# Nanobody variants against the bacterial ribonuclease P protein component

Target sequence: MPECFAQHERIKRKTDFQRVYQEGSKRVSSSFILYSTIEQGRSYCRLGITASRKVGNAVVRNRCKRVLREIFRRHKPLLPQGMDIVVVVRRAMTEKRYHEILDEFCCALS

Starting nanobody sequence: QVQLVESGGGVVQPGRSLRLSCAASGFTGDMFRNGWYRQAPGKQRELVASIDGIDSTINYADSVKGRFTISRDNSKNTMYLQMNSLKPEDTAVYYCATSHNPESDGYDYWGQGTQVTVSS

Predicted structure:
């Protein structure tokens, strides 16, 4: 499927999240904190998303995750190969439209 | 392995000030939750002050508002508690705590504690 978000493109393991937090470049925006690092020898990018209960209930957190996955799915061909991205959602994201979050995401990675 | 070490405790007279420090070693990332707790003899451990590392929200227990200030120096991986106008009721062992897991509601790491005694 073109523009799919495959299982191997998801960061799931706690140790992978911790590595990206520890080793990655940090960018802070109103909607999220974004960490990124590049892994040599891998062609595809990966995305991990963290949304604590302080962001909102499960419906709200799931919407935030869906928005970020959609942004990643559509824009991953423009990213450097082998990039791991972890996004920590902030409460302000819940009040934003898609294009505002997209602009912040692209700015954080530029 | 993350280790937290408190310092700055001691014995002081009422009305005096102390500054507690909490230094993190073995730390290699952000502290997403940060807090100071205290436990007086025979009492439950209670929150004194906290900083939310994601949204920067600061909370204080009512008993310390206006007298205590929590702060953090990210360049030194150190958290502070400035304690002014100390009262005998502030006598306790003070613990710092942090979480490196932004999804957790609790704390992953705790210090060993530093004694603060306020007495004439």
């Amino acid at each position: 499927m073109p523009e799919c978000f495959a299982q191997h493109e998801r960061i799931k393991r706690k140790t992978d999240f911790q590595r990206v937090y520890q080793e990655g470049s940090k960018r802070v925006s109103s909607s999220f904190i974004l960490y990124s690092t590049i892994e040599q020898g891998r062609s595809y990018c990966r995305l991990g998303i963290t949304a604590s209960r302080k962001v909102g209930n499960a419906v709200v957190r799931n919407r935030c995750k869906r928005v970020l996955r959609e942004i990643f799915r559509r824009h991953k061909p423009l990213l450097p190969q082998g990039m791991d991205i972890v996004v920590v959602v902030r409460r302000a994201m819940t009040e934003k439209r898609y294009h505002e979050i997209l602009d912040e995401f692209c700015c954080a990675l530029s | 392995q993350v280790q937290l070490v408190e310092s700055g405790g001691g014995v002081v007279q009422p009305g005096r000030s102390l500054r507690l420090s909490c230094a993190a070693s073995g730390f290699t990332g952000d502290m997403f939750r940060n807090g100071w707790y205290r436990q007086a003899p025979g009492k439950q451990r209670e929150l004194v002050a906290s900083i939310d590392g994601i949204d920067s929200t600061i909370n204080y227990a009512d008993s310390v508002k206006g007298r205590f200030t929590i702060s953090r120096d990210n360049s030194k991986n150190t958290m502070y508690l400035q304690m002014n106008s100390l009262k005998p009721e502030d006598t306790a062992v003070y613990y710092c705590a942090t979480s490196h897991n932004p999804e957790s509601d609790g704390y992953d790491y705790w210090g060993q504690g530093t004694q603060v005694t306020v007495s004439s």

The modelled site on the ribonuclease P protein combined hydrophobic and aromatic residues (Tyr21, Ile33, Tyr35, Val88), polar residues (Gln18, Gln22, Thr50) and basic residues (Lys26, Arg53, Lys54, Arg90, Arg91). All structures and binding effects were computed, not measured. Numbering was sequential along each chain, not by an antibody scheme. Each design mutated the best nanobody so far, called the parent. The first parent could not be placed reliably on the target.

Design 1. Engineered into the parent, Asp52→Leu + Asp105→Glu loosened predicted binding. The pair removed a negative charge from CDR2 and lengthened an acidic side chain in CDR3. Neither nanobody had a reliable pose, so contacts could not explain the loss.

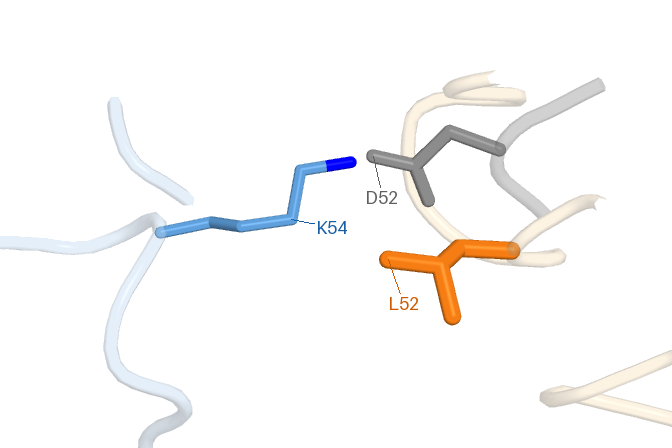
Asp52→Leu with target Lys54, showing the old side chain in gray, the new in orange and the target in blue. Each close-up shows one of several predicted models, with close polar atoms joined by dashes; the discussion ignores those that don't recur across predictions.

Design 2. For predicted binding, Asp30→Leu was detrimental. The complex again remained uncertain, but a CDR1 carboxylate plausibly suited this basic protein better than a hydrocarbon side chain.

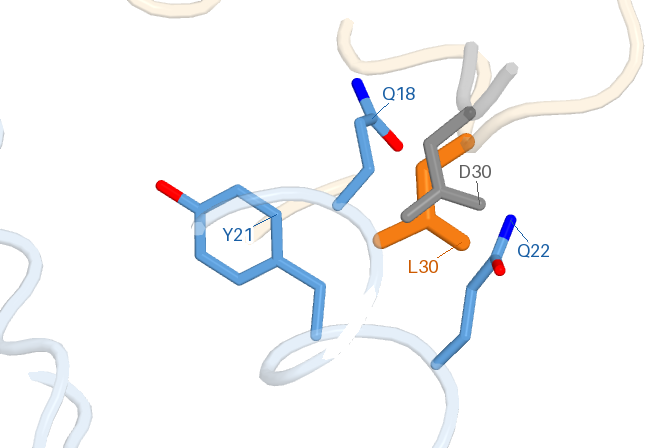
Asp30→Leu with target Gln18, Tyr21 and Gln22, the parent overlaid on the new pose.

Design 3. Relative to the parent, Phe27→Tyr strengthened the modelled association. A defined pose emerged, in which Tyr27 of CDR1 hydrogen-bonded to target Gln18 and lay against Gln22. The added hydroxyl probably suited these polar amides. This design became the parent.

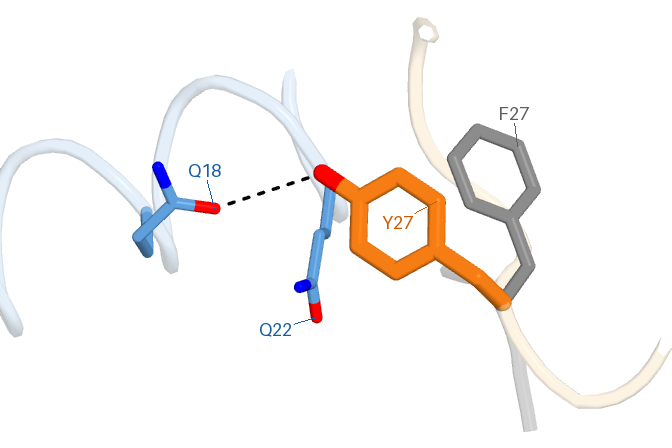
Phe27→Tyr with target Gln18 and Gln22.

Design 4. For Thr57→Ile, the predicted outcome was a gain of affinity. Both side chains only grazed target Arg91, but their CDR2 neighbour Asp55 gained packing against it, suggesting an indirect effect on the loop. Ile57 was carried forward.

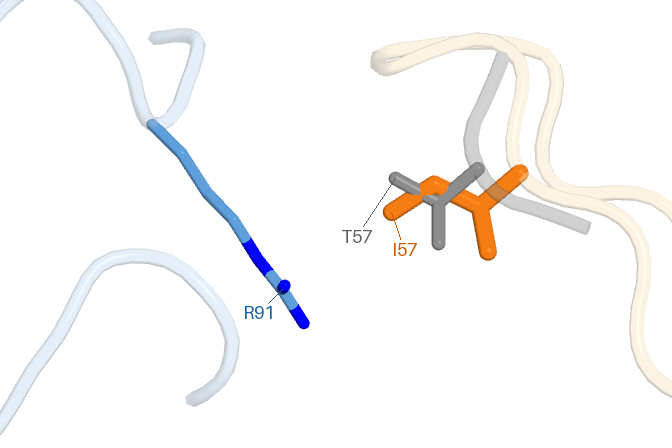
Thr57→Ile with target Arg91.

Design 5. Introduced together, Asp55→Gly + Ser56→Gly + Pro102→Tyr + Glu103→Arg loosened predicted binding and left no dependable pose. In CDR2, Asp55 had formed salt bridges with target Arg90 and Arg91, and Ser56 had brushed Arg90. In CDR3, Pro102 had rested on target Tyr21, Thr50 and Val88, and Glu103 on Thr50. Lost charge pairing and disturbed packing were both possible causes.

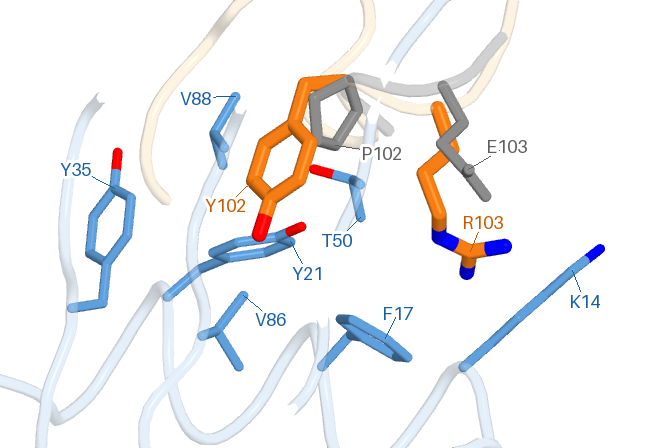
Pro102→Tyr + Glu103→Arg overlaid on the parent pose, with target residues including Tyr21, Thr50 and Val88.

Design 6. In terms of computed binding, Asp30→Glu + Ile54→Gln + Asp55→Arg was strongly detrimental, and the placement became uncertain. Asp30 had made a salt bridge to target Lys26 and a hydrogen bond to Tyr35, while Ile54 had packed against target Val88 and Arg90. Reversing the charge at position 55, beside two target arginines, was a likely contributor but was not tested alone.

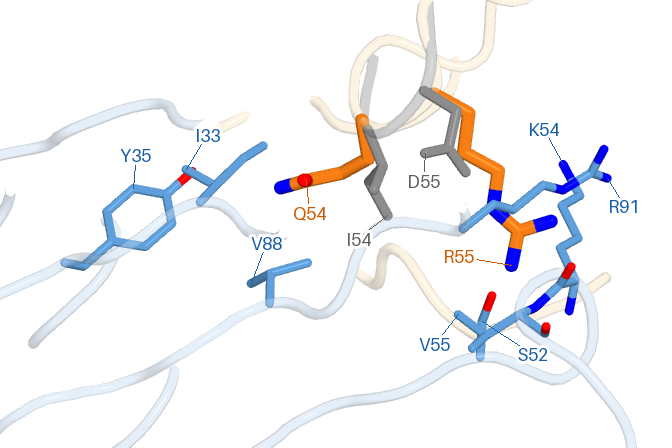
Ile54→Gln + Asp55→Arg overlaid on the parent pose, with target residues including Ile33, Val88 and Arg91.

Design 7. Compared with the parent, Tyr27→Phe + Ile58→Thr + His100→Leu + Pro102→Tyr weakened the predicted association. Positions 27 and 100 lost their hydrogen bonds to target Gln18, although binder Asn101 gained one. Tyr102 still met target Thr50 and Val88 but not Tyr21, and position 58 made no lasting contact in either design. Packing also shifted around binder Asp30 and Ile54, so no single cause stood out.

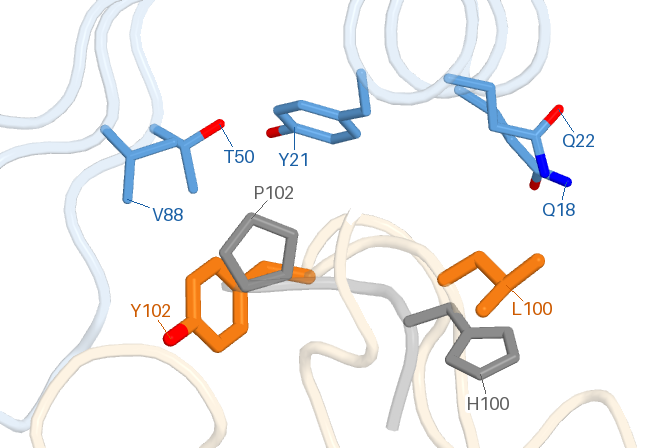
His100→Leu + Pro102→Tyr with target Gln18, Tyr21, Gln22, Thr50 and Val88.

Design 8. For Asp30→Pro + Arg33→Asp + Ile57→Thr + Gly106→Glu, the prediction was a large loss of affinity, with no trustworthy pose. Proline could not reproduce the bonds from Asp30 to target Lys26 and Tyr35, and Thr57 undid an earlier gain. These costs may have outweighed any relief from removing Arg33 near the like-charged target Lys54. Gly106 had made no persistent contact.

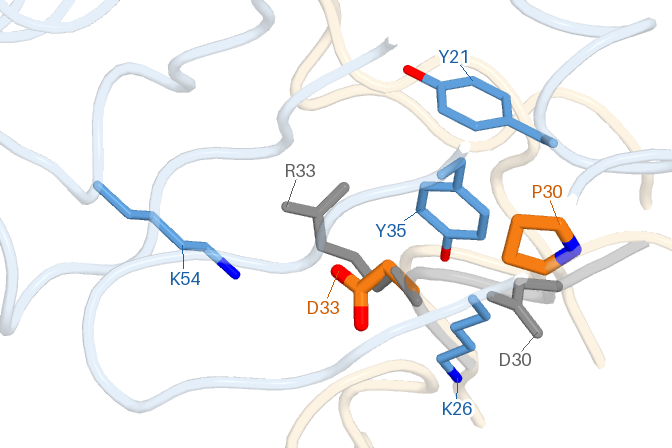
Asp30→Pro + Arg33→Asp overlaid on the parent pose, with target Tyr21, Lys26, Tyr35 and Lys54.

Design 9. Built into the parent, Phe32→Tyr + Asp55→Gln + Glu103→Arg greatly loosened predicted binding and left the complex unresolved. Phe32 of CDR1 had nestled against target Tyr21, Tyr35 and Val88, where a hydroxyl might have fitted poorly. The other mutations removed two acids and added a positive charge, probably a poor match for the basic site.

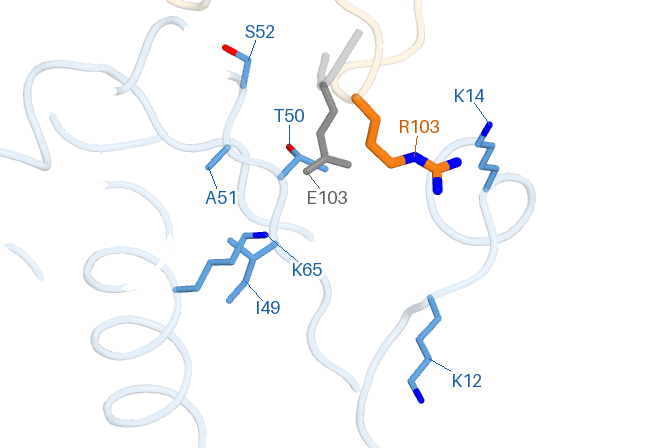
Glu103→Arg overlaid on the parent pose, with target residues including Lys12, Lys14, Thr50 and Lys65.

Design 10. As far as modelled binding went, Tyr27→Phe + Thr28→Asn + Arg33→Asn + His100→Gln was beneficial. Phe27 gave up the tyrosine's contacts, but Asn28 packed against target Gln22 and formed a backbone hydrogen bond with it. Gln100 kept the backbone hydrogen bond to target Gln18. Neutral Asn33 may have relieved repulsion from target Lys54, which binder Asp52 now contacted. All four mutations were carried forward, their separate effects unknown.

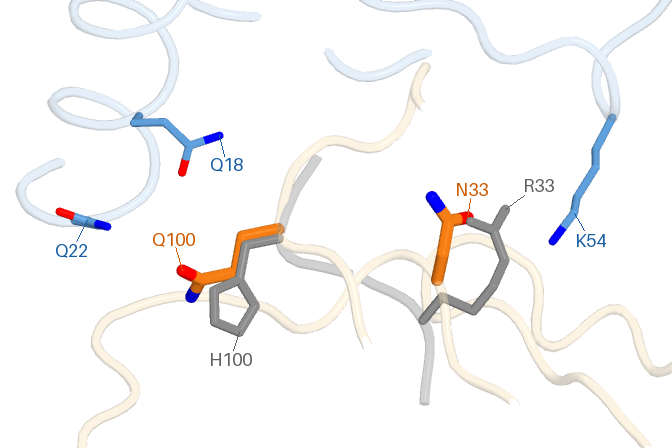
Arg33→Asn + His100→Gln with target Gln18, Gln22 and Lys54.

Design 11. Relative to the parent, Pro102→Lys sharply weakened the computed association, and no reliable pose remained. The compact proline ring had sat against target Tyr21, Thr50 and Val88. A long, charged side chain probably suited this largely nonpolar patch poorly, and CDR3 may also have lost rigidity.

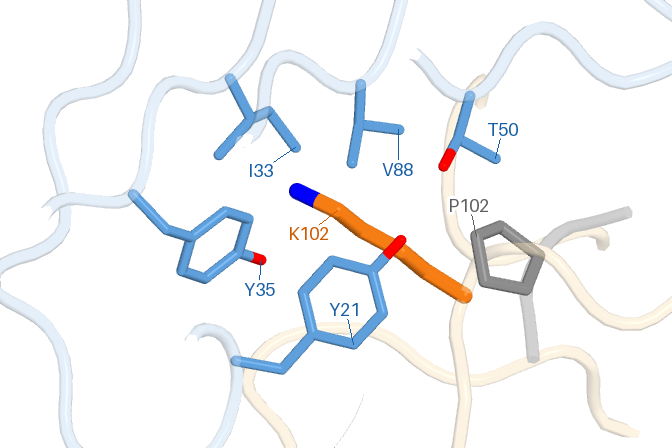
Pro102→Lys overlaid on the parent pose, with target residues including Tyr21, Thr50 and Val88.

Design 12. For Asn28→Thr + Asn33→Tyr, the predicted outcome was a gain of affinity. Position 28 lost contact with target Gln22, whereas Tyr33 packed against target Lys54, which asparagine had only skimmed. The uncharged ring plausibly offered the lysine a broader surface. Binder Asp52 and Asp55 formed salt bridges with target Arg91, giving up packing against Lys54 and a salt bridge with Arg90, respectively. Both mutations were retained.

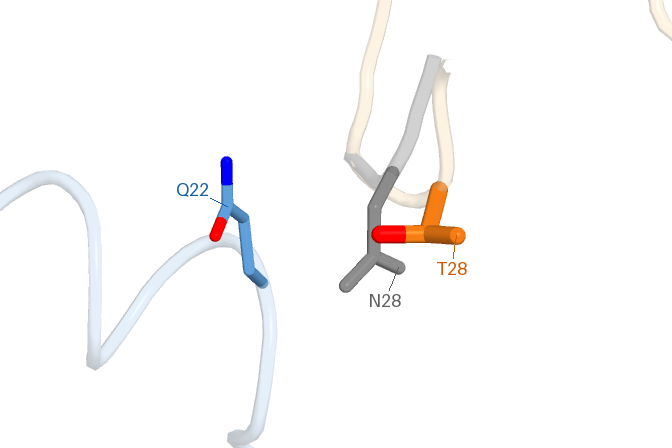
Asn28→Thr with target Gln22.

Design 13. Engineered into the parent, Ile54→Leu greatly loosened predicted binding and made the pose uncertain. Ile54 had packed against target Val88 and Arg90, with a backbone hydrogen bond to the latter. Because the two residues are isomers, the loss pointed to shape, perhaps branching at the β-carbon, rather than hydrophobicity.

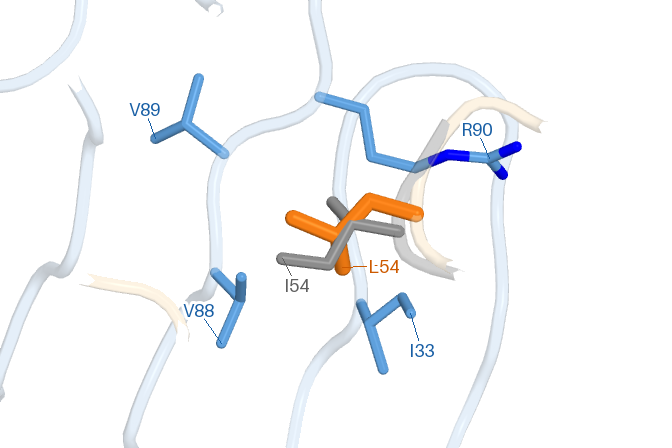
Ile54→Leu with target Ile33, Val88, Val89 and Arg90.

Design 14. For computed binding, Asp30→Phe + Asp52→Ala + Asp55→Val was strongly detrimental, leaving no credible placement. All three aspartates had formed salt bridges, the first with target Lys26 and the others with Arg91. Hydrophobic side chains apparently could not replace this set of charge pairs.

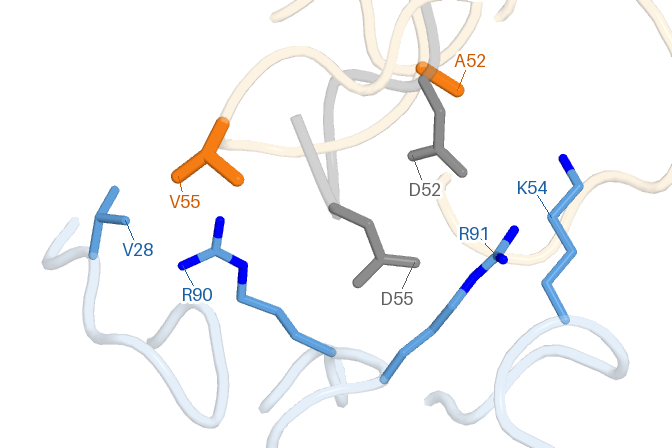
Asp52→Ala + Asp55→Val overlaid on the parent pose, with target Val28, Lys54, Arg90 and Arg91.

Design 15. Compared with the parent, Ile54→Val + Gln100→Leu + Asp105→Glu strengthened the predicted association. Val54, also β-branched, preserved the isoleucine's contacts, and position 100 touched the target only lightly before and after. Glu105 gained packing and a salt bridge with target Arg53, which the shorter aspartate had scarcely reached. That reach may have helped, although the mutation was never isolated and had also been part of the loss in design 1. All three were kept.

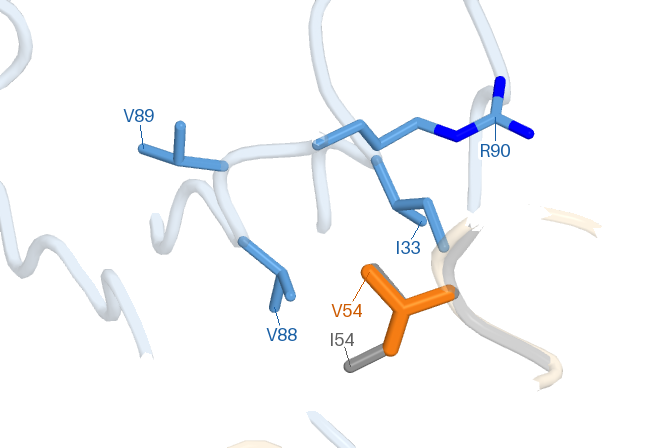
Ile54→Val with target Ile33, Val88, Val89 and Arg90.

Design 16. For Glu103→Tyr, the prediction was a large loss of affinity. The ring kept contact with target Thr50 and added Lys14 and Phe17. In CDR2, however, Asp52 lost its salt bridge to target Arg91 and Ser56 its hydrogen bond to Arg90, although Asp55 gained a salt bridge with Arg90. The extra bulk may have shifted the binder, or the negative charge may have mattered near target Lys14.

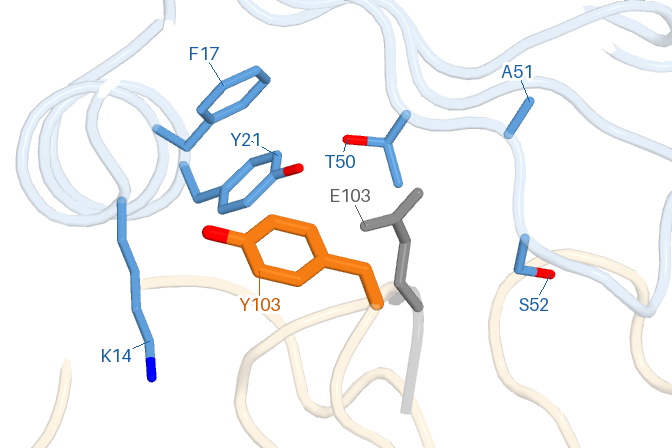
Glu103→Tyr with target residues including Lys14, Phe17 and Thr50.

Design 15 was the best overall, with a confidently modelled interface and far better predicted binding than the start. Its net mutations were Arg33→Tyr + Ile54→Val + Thr57→Ile + His100→Leu + Asp105→Glu.

Final nanobody sequence: QVQLVESGGGVVQPGRSLRLSCAASGFTGDMFYNGWYRQAPGKQRELVASIDGVDSIINYADSVKGRFTISRDNSKNTMYLQMNSLKPEDTAVYYCATSLNPESEGYDYWGQGTQVTVSS

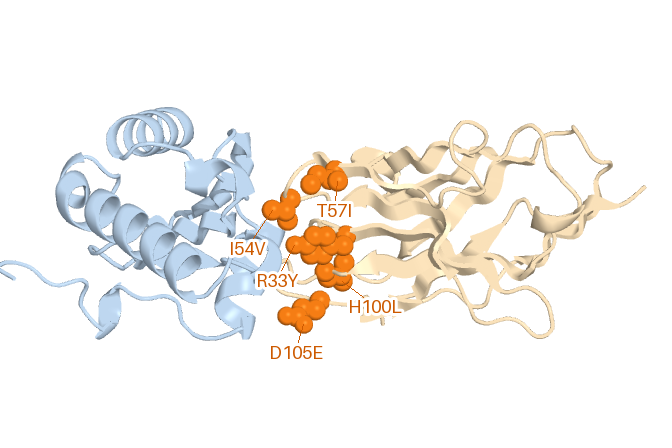
The final complex, with the target in pale blue, the binder in pale orange and side chains differing from the start as orange spheres.

The predictions favored a binder with closely fitting nonpolar residues: Phe32 against target Tyr21 and Tyr35, Pro102 against target Tyr21, Thr50 and Val88, and a β-branched valine or isoleucine at position 54 against target Val88 and Arg90. They also favored acids facing the target's basic residues, with Asp30 at Lys26, Asp52 and Asp55 at Arg91, and Glu105 at Arg53. Binder Tyr33, Ser56 and Glu103 completed the interface at target Lys54, Arg90 and Thr50, respectively. Single mutations argued against leucine at binder positions 30 and 54, lysine at 102 and tyrosine at 103. More broadly, every design that removed one of the interface's negative charges was predicted to bind less well than its parent.